# Designing a minibinder against a sugar N-acetyltransferase

How does a small protein hold on to a surface that is both greasy and charged? The site on UDP-4-amino-4,6-dideoxy-N-acetyl-beta-L-altrosamine N-acetyltransferase from Nonomuraea mixes aromatic and aliphatic side chains with arginines and exposed backbone. A binder has to cover the nonpolar patches without stranding the polar groups beside them.

Target sequence: MLRRVQDEDLPVMRRWRNHPRVRAASFTTHEITEEEHARWWAAARADATRHVLIYHHDGAAAGVVTYAGLAPKSVYWGFYLDLDGLERSGALLRAWIGLERAAIEHAFGPLGMTTLRGEVLADNEPVRRLHRRFGFAEVGEYQRDVDGEPRDVVALELRKEEA

Starting binder, 91 residues: QDEDEIEDIVFSFSDAQTKQFRSRYYYLARRGQLSELSELERMAFSVLEEFLNSNPFFGGDFFPYGHRRRRYYRFRNRDDDDDYYVFFDDD

Modelled complex:
């Protein structure tokens, strides 16, 4: 279940985002300060092309889903999870799968998108394999600058099947 | 092929089944009794742990998402061991 982010969510979102494993897999790898995070949120809430949501697993807040670059039929997306909390509860795999389903349904339903796009570090093989199981196609391979170093990136795309 | 079937099994686990399977594996490992697991069970554990220890992070950068992305392709230069890059900007 997804709900829109509120100001009260910011501290927990930053804590989840600053988890070392989340940072290592992202395109911004330094620890995010409270000031940086507040500036990001101020920009995000003012930008009609960005939607930021909290994912709930079994009634508990468990992750963040972002949509960005919202266009008439396509959007980019991303997510991260409460890794420590989900590992302690043993729910990590099911919460991950549930987040993927909820985010795809939200994009194709309420947002009215027909194309969902994302990027992942090429060496994150499990994430690439899981997305293929949801029907994402790998449509591009290139490098991005991550903290001054080029990193290999794979572009993913999921198109809504016509009814 | 076999890996896809193993993934199907692992992704069908409930949270309770995942916990029970991991607990049984570690119990047997501590006792030196991993031979009691079938090959299928050992492969399933390996796949399960691969996903559980992965970085389930995907998608756009928290900062500075929405800015022009600079794409480039690496070309490996065998003779002098130097790479070079060709750059593209997204609109």
């Amino acid at each position: 279940m997804l709900r829109r982010v509120q100001d009260e969510d910011l501290p927990v979102m930053r804590r989840w985002r600053n988890h070392p494993r989340v940072r290592a897999a992202s395109f911004t790898t330094h620890e995010i300060t409270e000031e940086e995070h507040a500036r990001w949120w101020a920009a995000a809430r003012a930008d009609a092309t960005r939607h930021v949501l909290i994912y709930h697993h079994d009634g508990a807040a468990a992750g963040v889903v972002t949509y960005a670059g919202l266009a008439p039929k396509s959007v980019y997306w991303g997510f991260y999870l409460d890794l420590d909390g989900l590992e302690r509860s043993g729910a990590l795999l099911r919460a991950w799968i549930g987040l993927e389903r909820a985010a795809i349904e939200h994009a194709f339903g309420p947002l009215g998108m027909t194309t969902l796009r994302g990027e992942v570090l090429a060496d994150n093989e499990p994430v690439r394999r899981l997305h293929r199981r949801f029907g994402f196609a790998e449509v591009g391979e290139y490098q991005r600058d991550v903290d001054g170093e080029p990193r290999d990136v794979v572009a993913l795309e999921l198109r809504k099947e016509e009814a | 092929q076999d890996e896809d079937e193993i993934e199907d099994i692992v992704f069908s686990f409930s949270d309770a089944q995942t916990k029970q399977f991991r607990s049984r594996y570690y119990y047997l490992a501590r006792r030196g009794q991993l031979s009691e697991l079938s090959e299928l069970e050992r492969m399933a554990f390996s796949v399960l742990e691969e996903f559980l220890n992965s970085n389930p992070f995907f998608g756009g950068d928290f900062f500075p998402y929405g800015h022009r992305r600079r794409r480039y392709y690496r070309f490996r230069n065998r003779d002098d061991d130097d790479d070079y890059y060709v750059f593209f900007d997204d609109d």

All structures and binding effects here are inferred by computation, not observed in experiments. Each variant is built on the best design so far, the incumbent, and compared with it. Changes always refer to binder residues.

## 1. What does Phe11Tyr/Tyr65Val do?

Prediction: The variant ranks about level with the incumbent, which stays.

Phe11, in the binder's first helix, lies against target Leu93, Ile97, Leu130 and Arg133. Tyrosine keeps the backbone hydrogen bond to target Arg94 but lets go of Leu93 and Ile97, with no evident net cost. Loop position 65 makes no lasting contact in either form.

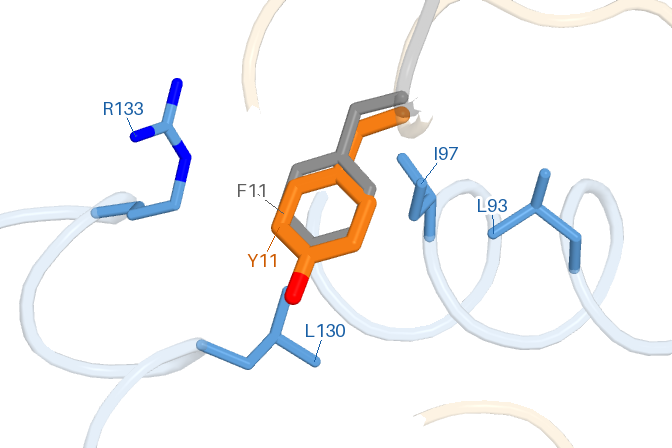
Phe11Tyr near target Leu93, Ile97, Leu130 and Arg133, with the old side chain gray, the new one orange and target residues blue. In every panel, a dashed line is a polar contact in that particular model; a bond that most other predictions lack is treated as absent in the text.

## 2. How does Phe62Leu fare?

Prediction: It outperforms the starting design in silico and becomes the incumbent.

In the binder's long loop, Phe62 only grazes target Trp40. Leucine settles against target Thr66, Ala68, Tyr76 and Trp77, and the binder's Phe63 shifts toward target Thr66 and Gly78. The smaller, branched side chain probably fits a surface that the ring does not engage.

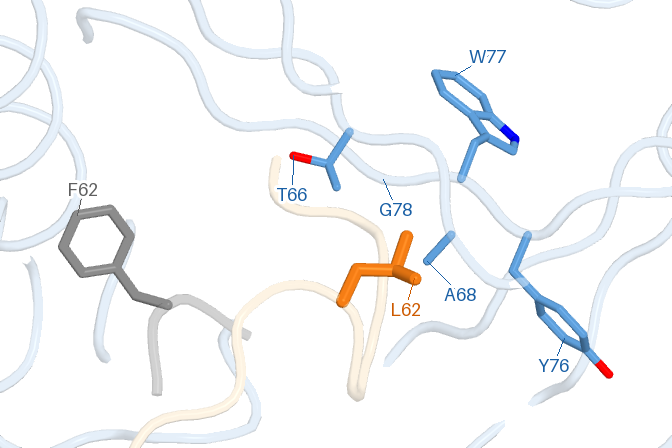
Phe62Leu by target Thr66, Ala68, Tyr76 and Trp77, with the old binder laid onto the new pose.

## 3. What comes of Phe58Pro/Phe88Tyr?

Prediction: The pair ranks far lower and is discarded.

The loop's Phe58 fills a pocket lined by target Trp77, Phe79, Val120, His131 and Leu156, and its backbone hydrogen-bonds to that of Phe79. Proline retains packing only on Phe79, and the backbone bond moves to Val120. Strand position 88 stays off the target, so the vacated pocket is the likelier cause.

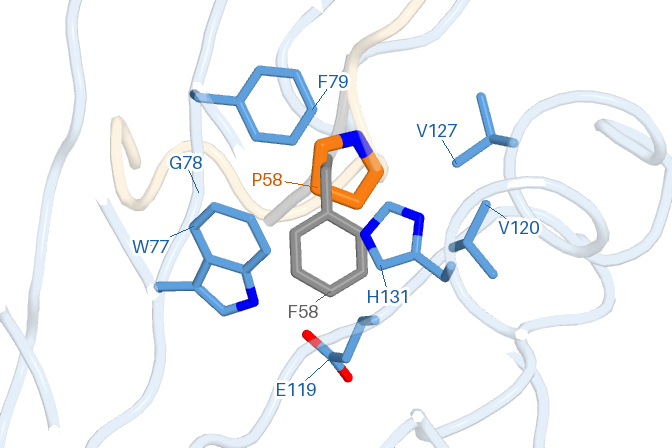
Phe58Pro among target Trp77, Phe79, Val120 and His131.

## 4. Where does Glu7Val/Asp15Ser land?

Prediction: These changes are expected to impair binding, and neither is kept.

In the first helix, Glu7 forms salt bridges with target Arg129 and Arg133, whereas valine merely rests on Arg133. In the second helix, serine gives up Asp15's hydrogen bond to target His57 and its packing on Arg94. Either loss could outweigh the removal of a negative charge near target Asp58.

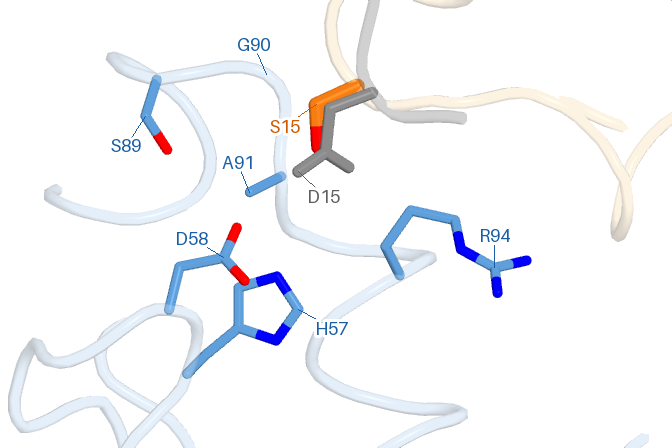
Asp15Ser near target His57, Asp58, Ala91 and Arg94.

## 5. What is the effect of Phe57Ser?

Prediction: The ranking is essentially unchanged, so the incumbent stands.

The loop's Phe57 covers target Val22, Ala25, Ser26 and Tyr80. Of these, serine keeps only Tyr80, but it adds a hydrogen bond to the backbone of target Phe79, while the binder's Phe58 gains contact with target Gly78 and Val127. The gains and losses appear to cancel.

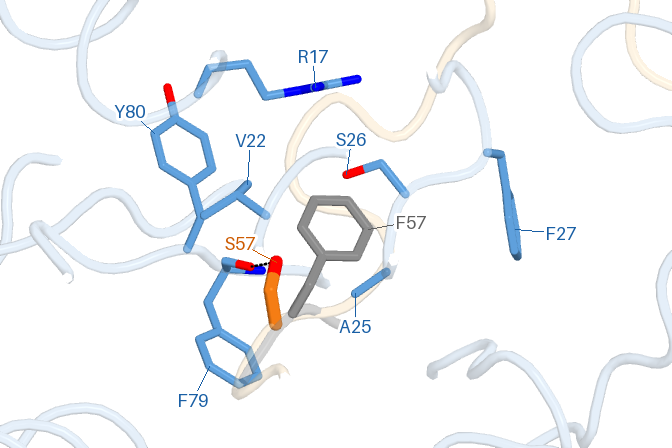
Phe57Ser beside target Val22, Ala25, Phe79 and Tyr80.

## 6. How does Ser12Tyr/Phe58Tyr compare?

Prediction: This variant underperforms badly in silico and is dropped.

No reliable bound arrangement emerges, leaving no new contacts to read. Ser12, in the first helix, only skims target Arg94 in the incumbent, while Phe58 sits in the pocket. An added hydroxyl may be hard to accommodate there, though the bulkier residue at 12 could also be responsible.

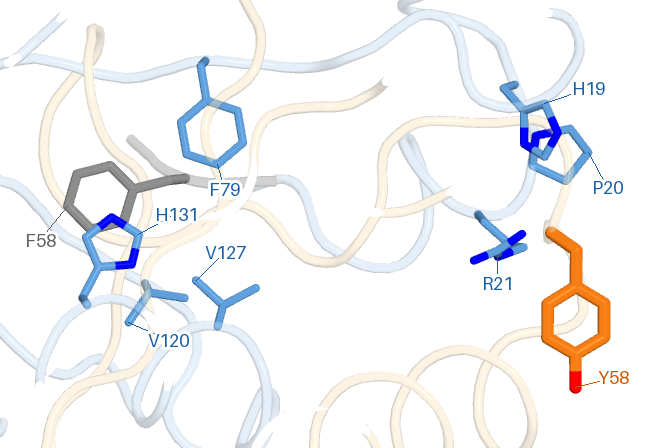
Phe58Tyr near target Phe79, Val120, Val127 and His131, with the variant laid onto the earlier design's pose.

## 7. What happens with Phe58Pro/Gly60Tyr?

Prediction: Modelled binding is much weaker, and the incumbent remains.

Tyr60 reaches target Ala68 and Tyr76, where the loop glycine had scarcely any contact. Pro58, however, loses the pocket and only brushes target Ala25, Ser26 and Gly78. New aromatic packing nearby does not seem to make up for that.

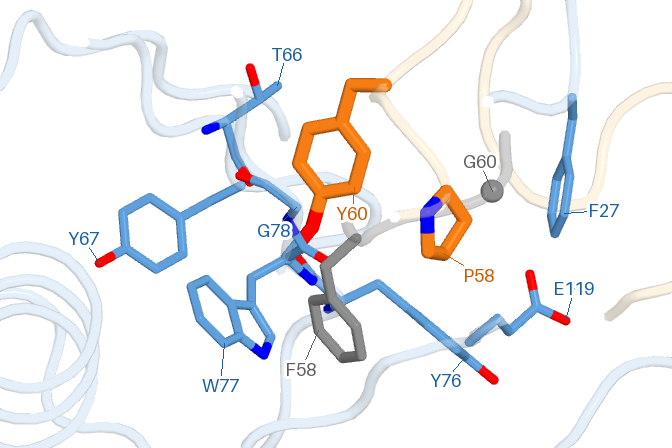
Phe58Pro/Gly60Tyr near target Tyr76, Trp77, Gly78 and Glu119.

## 8. What does Glu3Phe/Asp4Glu bring?

Prediction: It ranks neither higher nor lower and is not adopted.

At the start of the first helix, Glu3 and Asp4 hardly reach target Arg129 and Arg133. Phe3 finds no stable partner, and the longer Glu4 still only skims Arg133. Both positions look peripheral in this design.

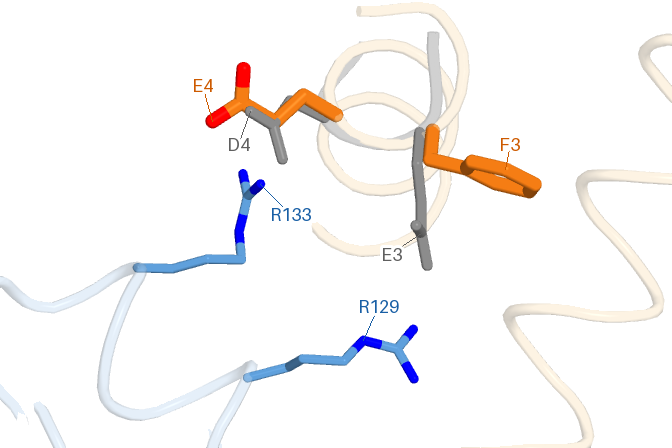
Glu3Phe/Asp4Glu beside target Arg129 and Arg133.

## 9. How does Phe58Pro/Tyr65Arg perform?

Prediction: It ranks far below the incumbent and goes no further.

In the incumbent, Tyr65 now lies on target Thr28, Ile32, Glu36, His37 and Trp40, so both changes remove a well-packed loop aromatic. The variant cannot be placed on the target with confidence, and the two effects cannot be separated.

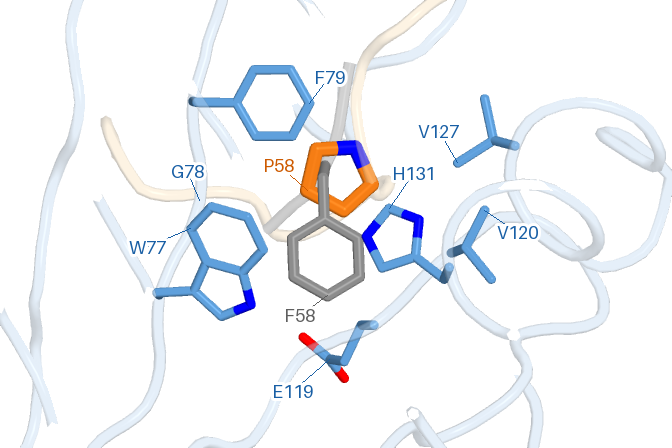
Phe58Pro among target Trp77, Phe79, Val120 and His131.

## 10. What follows from Phe57Ser/Pro64Asp?

Prediction: The combination is predicted to improve binding, and both changes enter the incumbent.

Ser57 again trades ring packing for a hydrogen bond to target Phe79's backbone, and its own backbone now bonds to target Asn124. Asp64 leaves target Trp40, which the binder's Phe63 takes up. Since Phe57Ser alone is neutral, the gain points to Pro64Asp or the pairing, perhaps because removing proline lets the loop resettle.

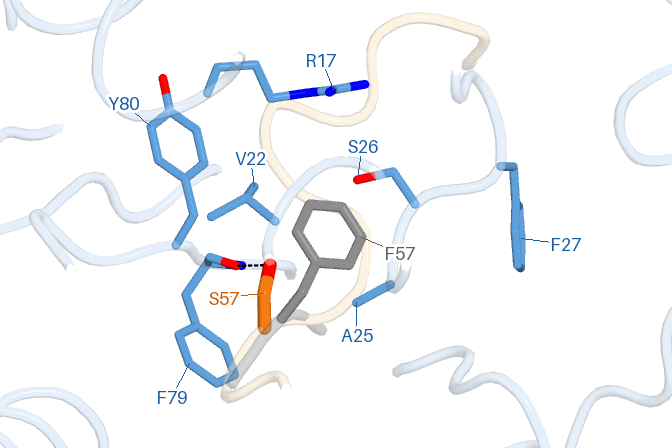
Phe57Ser beside target Val22, Ala25, Phe79 and Tyr80.

## 11. Where does Ser54Ala/Phe58Pro rank?

Prediction: It ranks lower, and the incumbent is retained.

At the entrance to the loop, Ala54 preserves the backbone hydrogen bond to target Arg21 and the contact with Pro126, and adds Trp96. Pro58 touches just target Gly78 and Phe79 and loses the backbone bond, making it the more plausible liability.

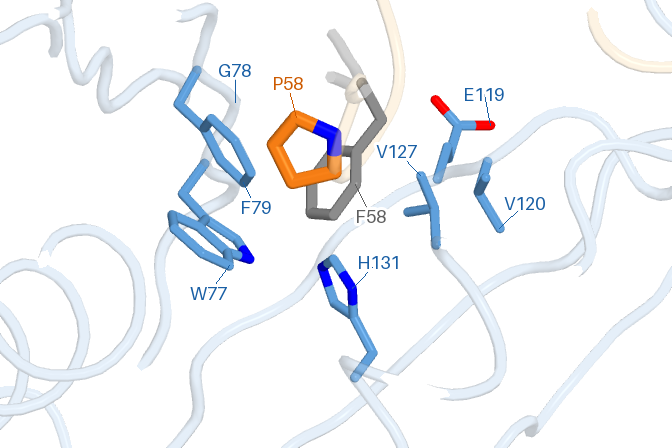
Phe58Pro near target Gly78, Phe79, Val120 and Val127.

## 12. What does Glu50Ala/Leu62Tyr yield?

Prediction: The pair underperforms in silico and is set aside.

Alanine removes the third helix's salt bridge from Glu50 to target Arg129. Tyr62 keeps leucine's partners, adds target Tyr76 and hydrogen-bonds to the backbone of Trp77. The missing charge pair may explain the decline, although a ring at 62 could also fit less comfortably than its contacts suggest.

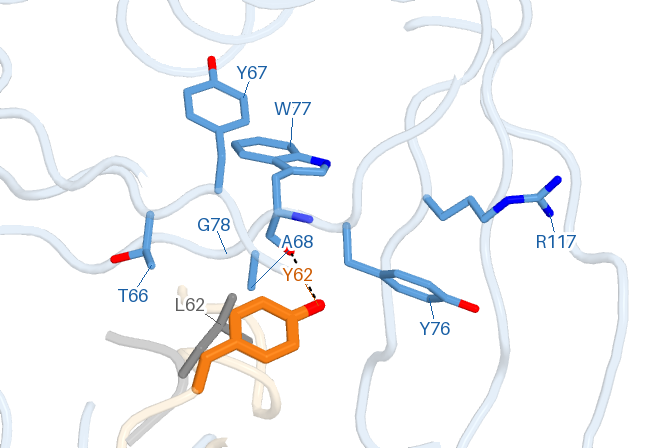
Leu62Tyr by target Thr66, Ala68, Tyr76 and Trp77.

## 13. How does Phe58Pro/Leu62Tyr turn out?

Prediction: Computed binding weakens, so neither change is carried forward.

Here Tyr62 swaps target Thr66 for Tyr76 and hydrogen-bonds to Glu119, while the binder's Gly59 gains backbone bonds to target Phe27 and Glu119. Pro58 reaches only target Gly78 and Phe79. Extra hydrogen bonds apparently cannot replace a filled pocket.

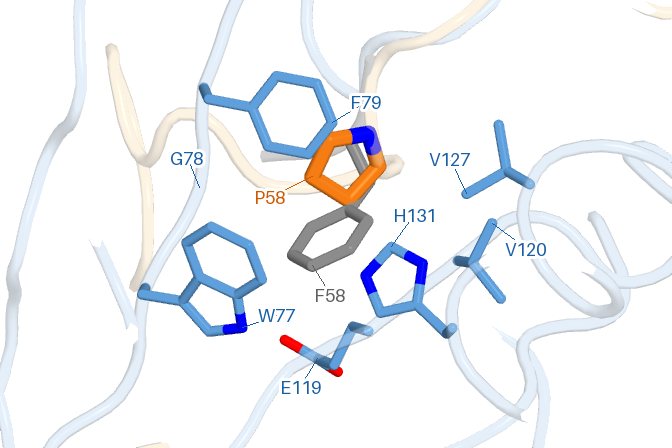
Phe58Pro near target Gly78, Phe79, Glu119 and Val120.

## 14. What results from Phe13Leu/Ser54Pro?

Prediction: The variant falls far down the ranking and is rejected.

The direct contacts do not explain this. Loop position 13 still grazes target Arg94, and Pro54 keeps serine's links to target Arg21 and Pro126. Proline may constrain the loop unfavorably, as Ser57 loses its hydrogen bond to target Phe79, but neither change is tested alone.

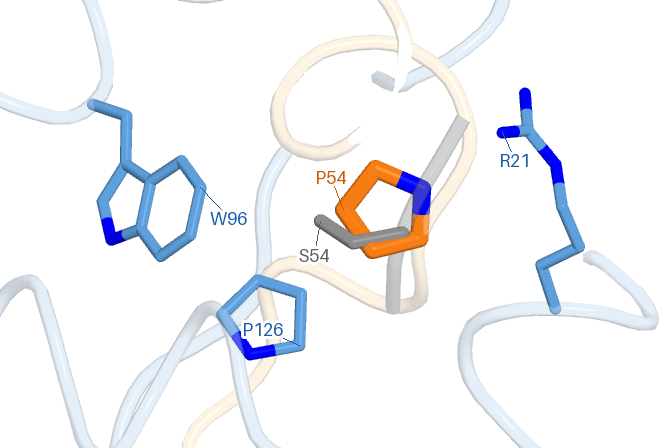
Ser54Pro beside target Arg21, Trp96 and Pro126.

## 15. What is the outcome for Glu7Asp/Asp61Ser?

Prediction: A large loss of binding is predicted, and the incumbent holds.

The shorter Asp7 still pairs with target Arg129 but no longer with Arg133. In the loop, Ser61 rests on target Phe27 and forfeits Asp61's salt bridge to Arg17. Weaker charge pairing at both places is a reasonable explanation, though their shares are unknown.

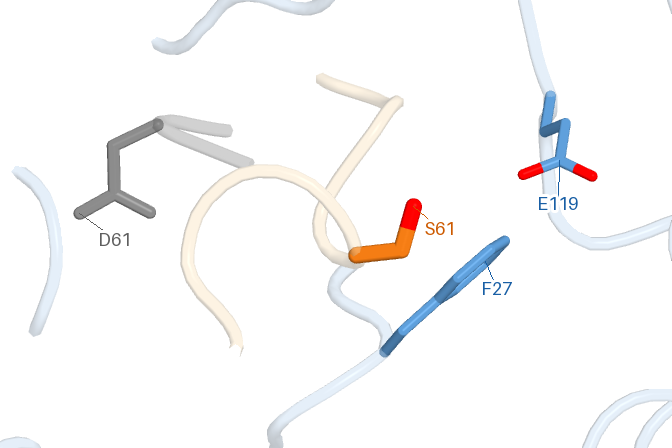
Asp61Ser near target Phe27 and Glu119, with the old binder laid onto the new pose.

## 16. What about Phe11Leu/Phe51Tyr?

Prediction: This variant outperforms the incumbent in silico and replaces it.

Leu11 keeps target Ile97, Leu130 and the backbone bond to Arg94, but leaves Leu93 and Arg133; the binder's Glu7 now packs against that arginine. In the third helix, Tyr51 retains target Trp96, Pro126 and Leu130 while releasing Arg129. These mostly reduced contacts do not account for the gain, and neither change can take sole credit.

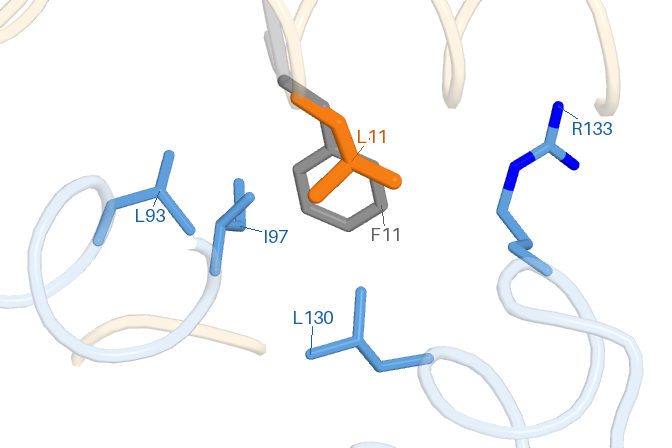
Phe11Leu among target Leu93, Ile97, Leu130 and Arg133.

## The best design and what the target wants

The best design carries Phe11Leu/Phe51Tyr/Phe57Ser/Phe62Leu/Pro64Asp. It ranks far higher than the starting binder, with a confidently modelled interface.

Final sequence: QDEDEIEDIVLSFSDAQTKQFRSRYYYLARRGQLSELSELERMAFSVLEEYLNSNPSFGGDLFDYGHRRRRYYRFRNRDDDDDYYVFFDDD

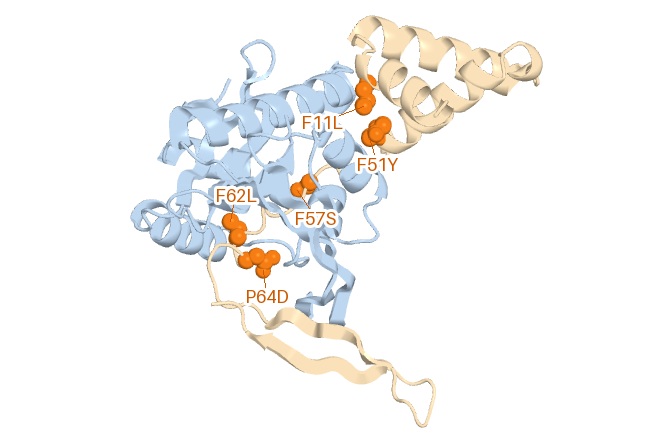
The whole final complex, with the target pale blue, the binder pale orange and side chains that differ from the start as orange spheres.

Above all, the predictions favor phenylalanine at binder position 58, filling the pocket and pairing its backbone with target Phe79. Every variant replacing it ranks lower, though each also carries another change. Nearby, they favor leucine over phenylalanine at 62, although Leu62 has no clear contact in the final model, and Ser57 together with Asp64.

On the helical side, they favor Leu11 with Tyr51, covering target Trp96, Ile97, Pro126 and Leu130. The target's arginines appear to want acidic partners: binder Glu7 and Glu50 for Arg129, Asp8 for Arg133, and Asp61 for Arg17. Binder residues 71 to 74 also hold the strand around target Gln143, but no variant probes them.

The predictions argue against proline or tyrosine at 58 and against shortening or neutralizing the acids at 7, 50 and 61. With less certainty, they also discourage proline at 54 and tyrosine at 62.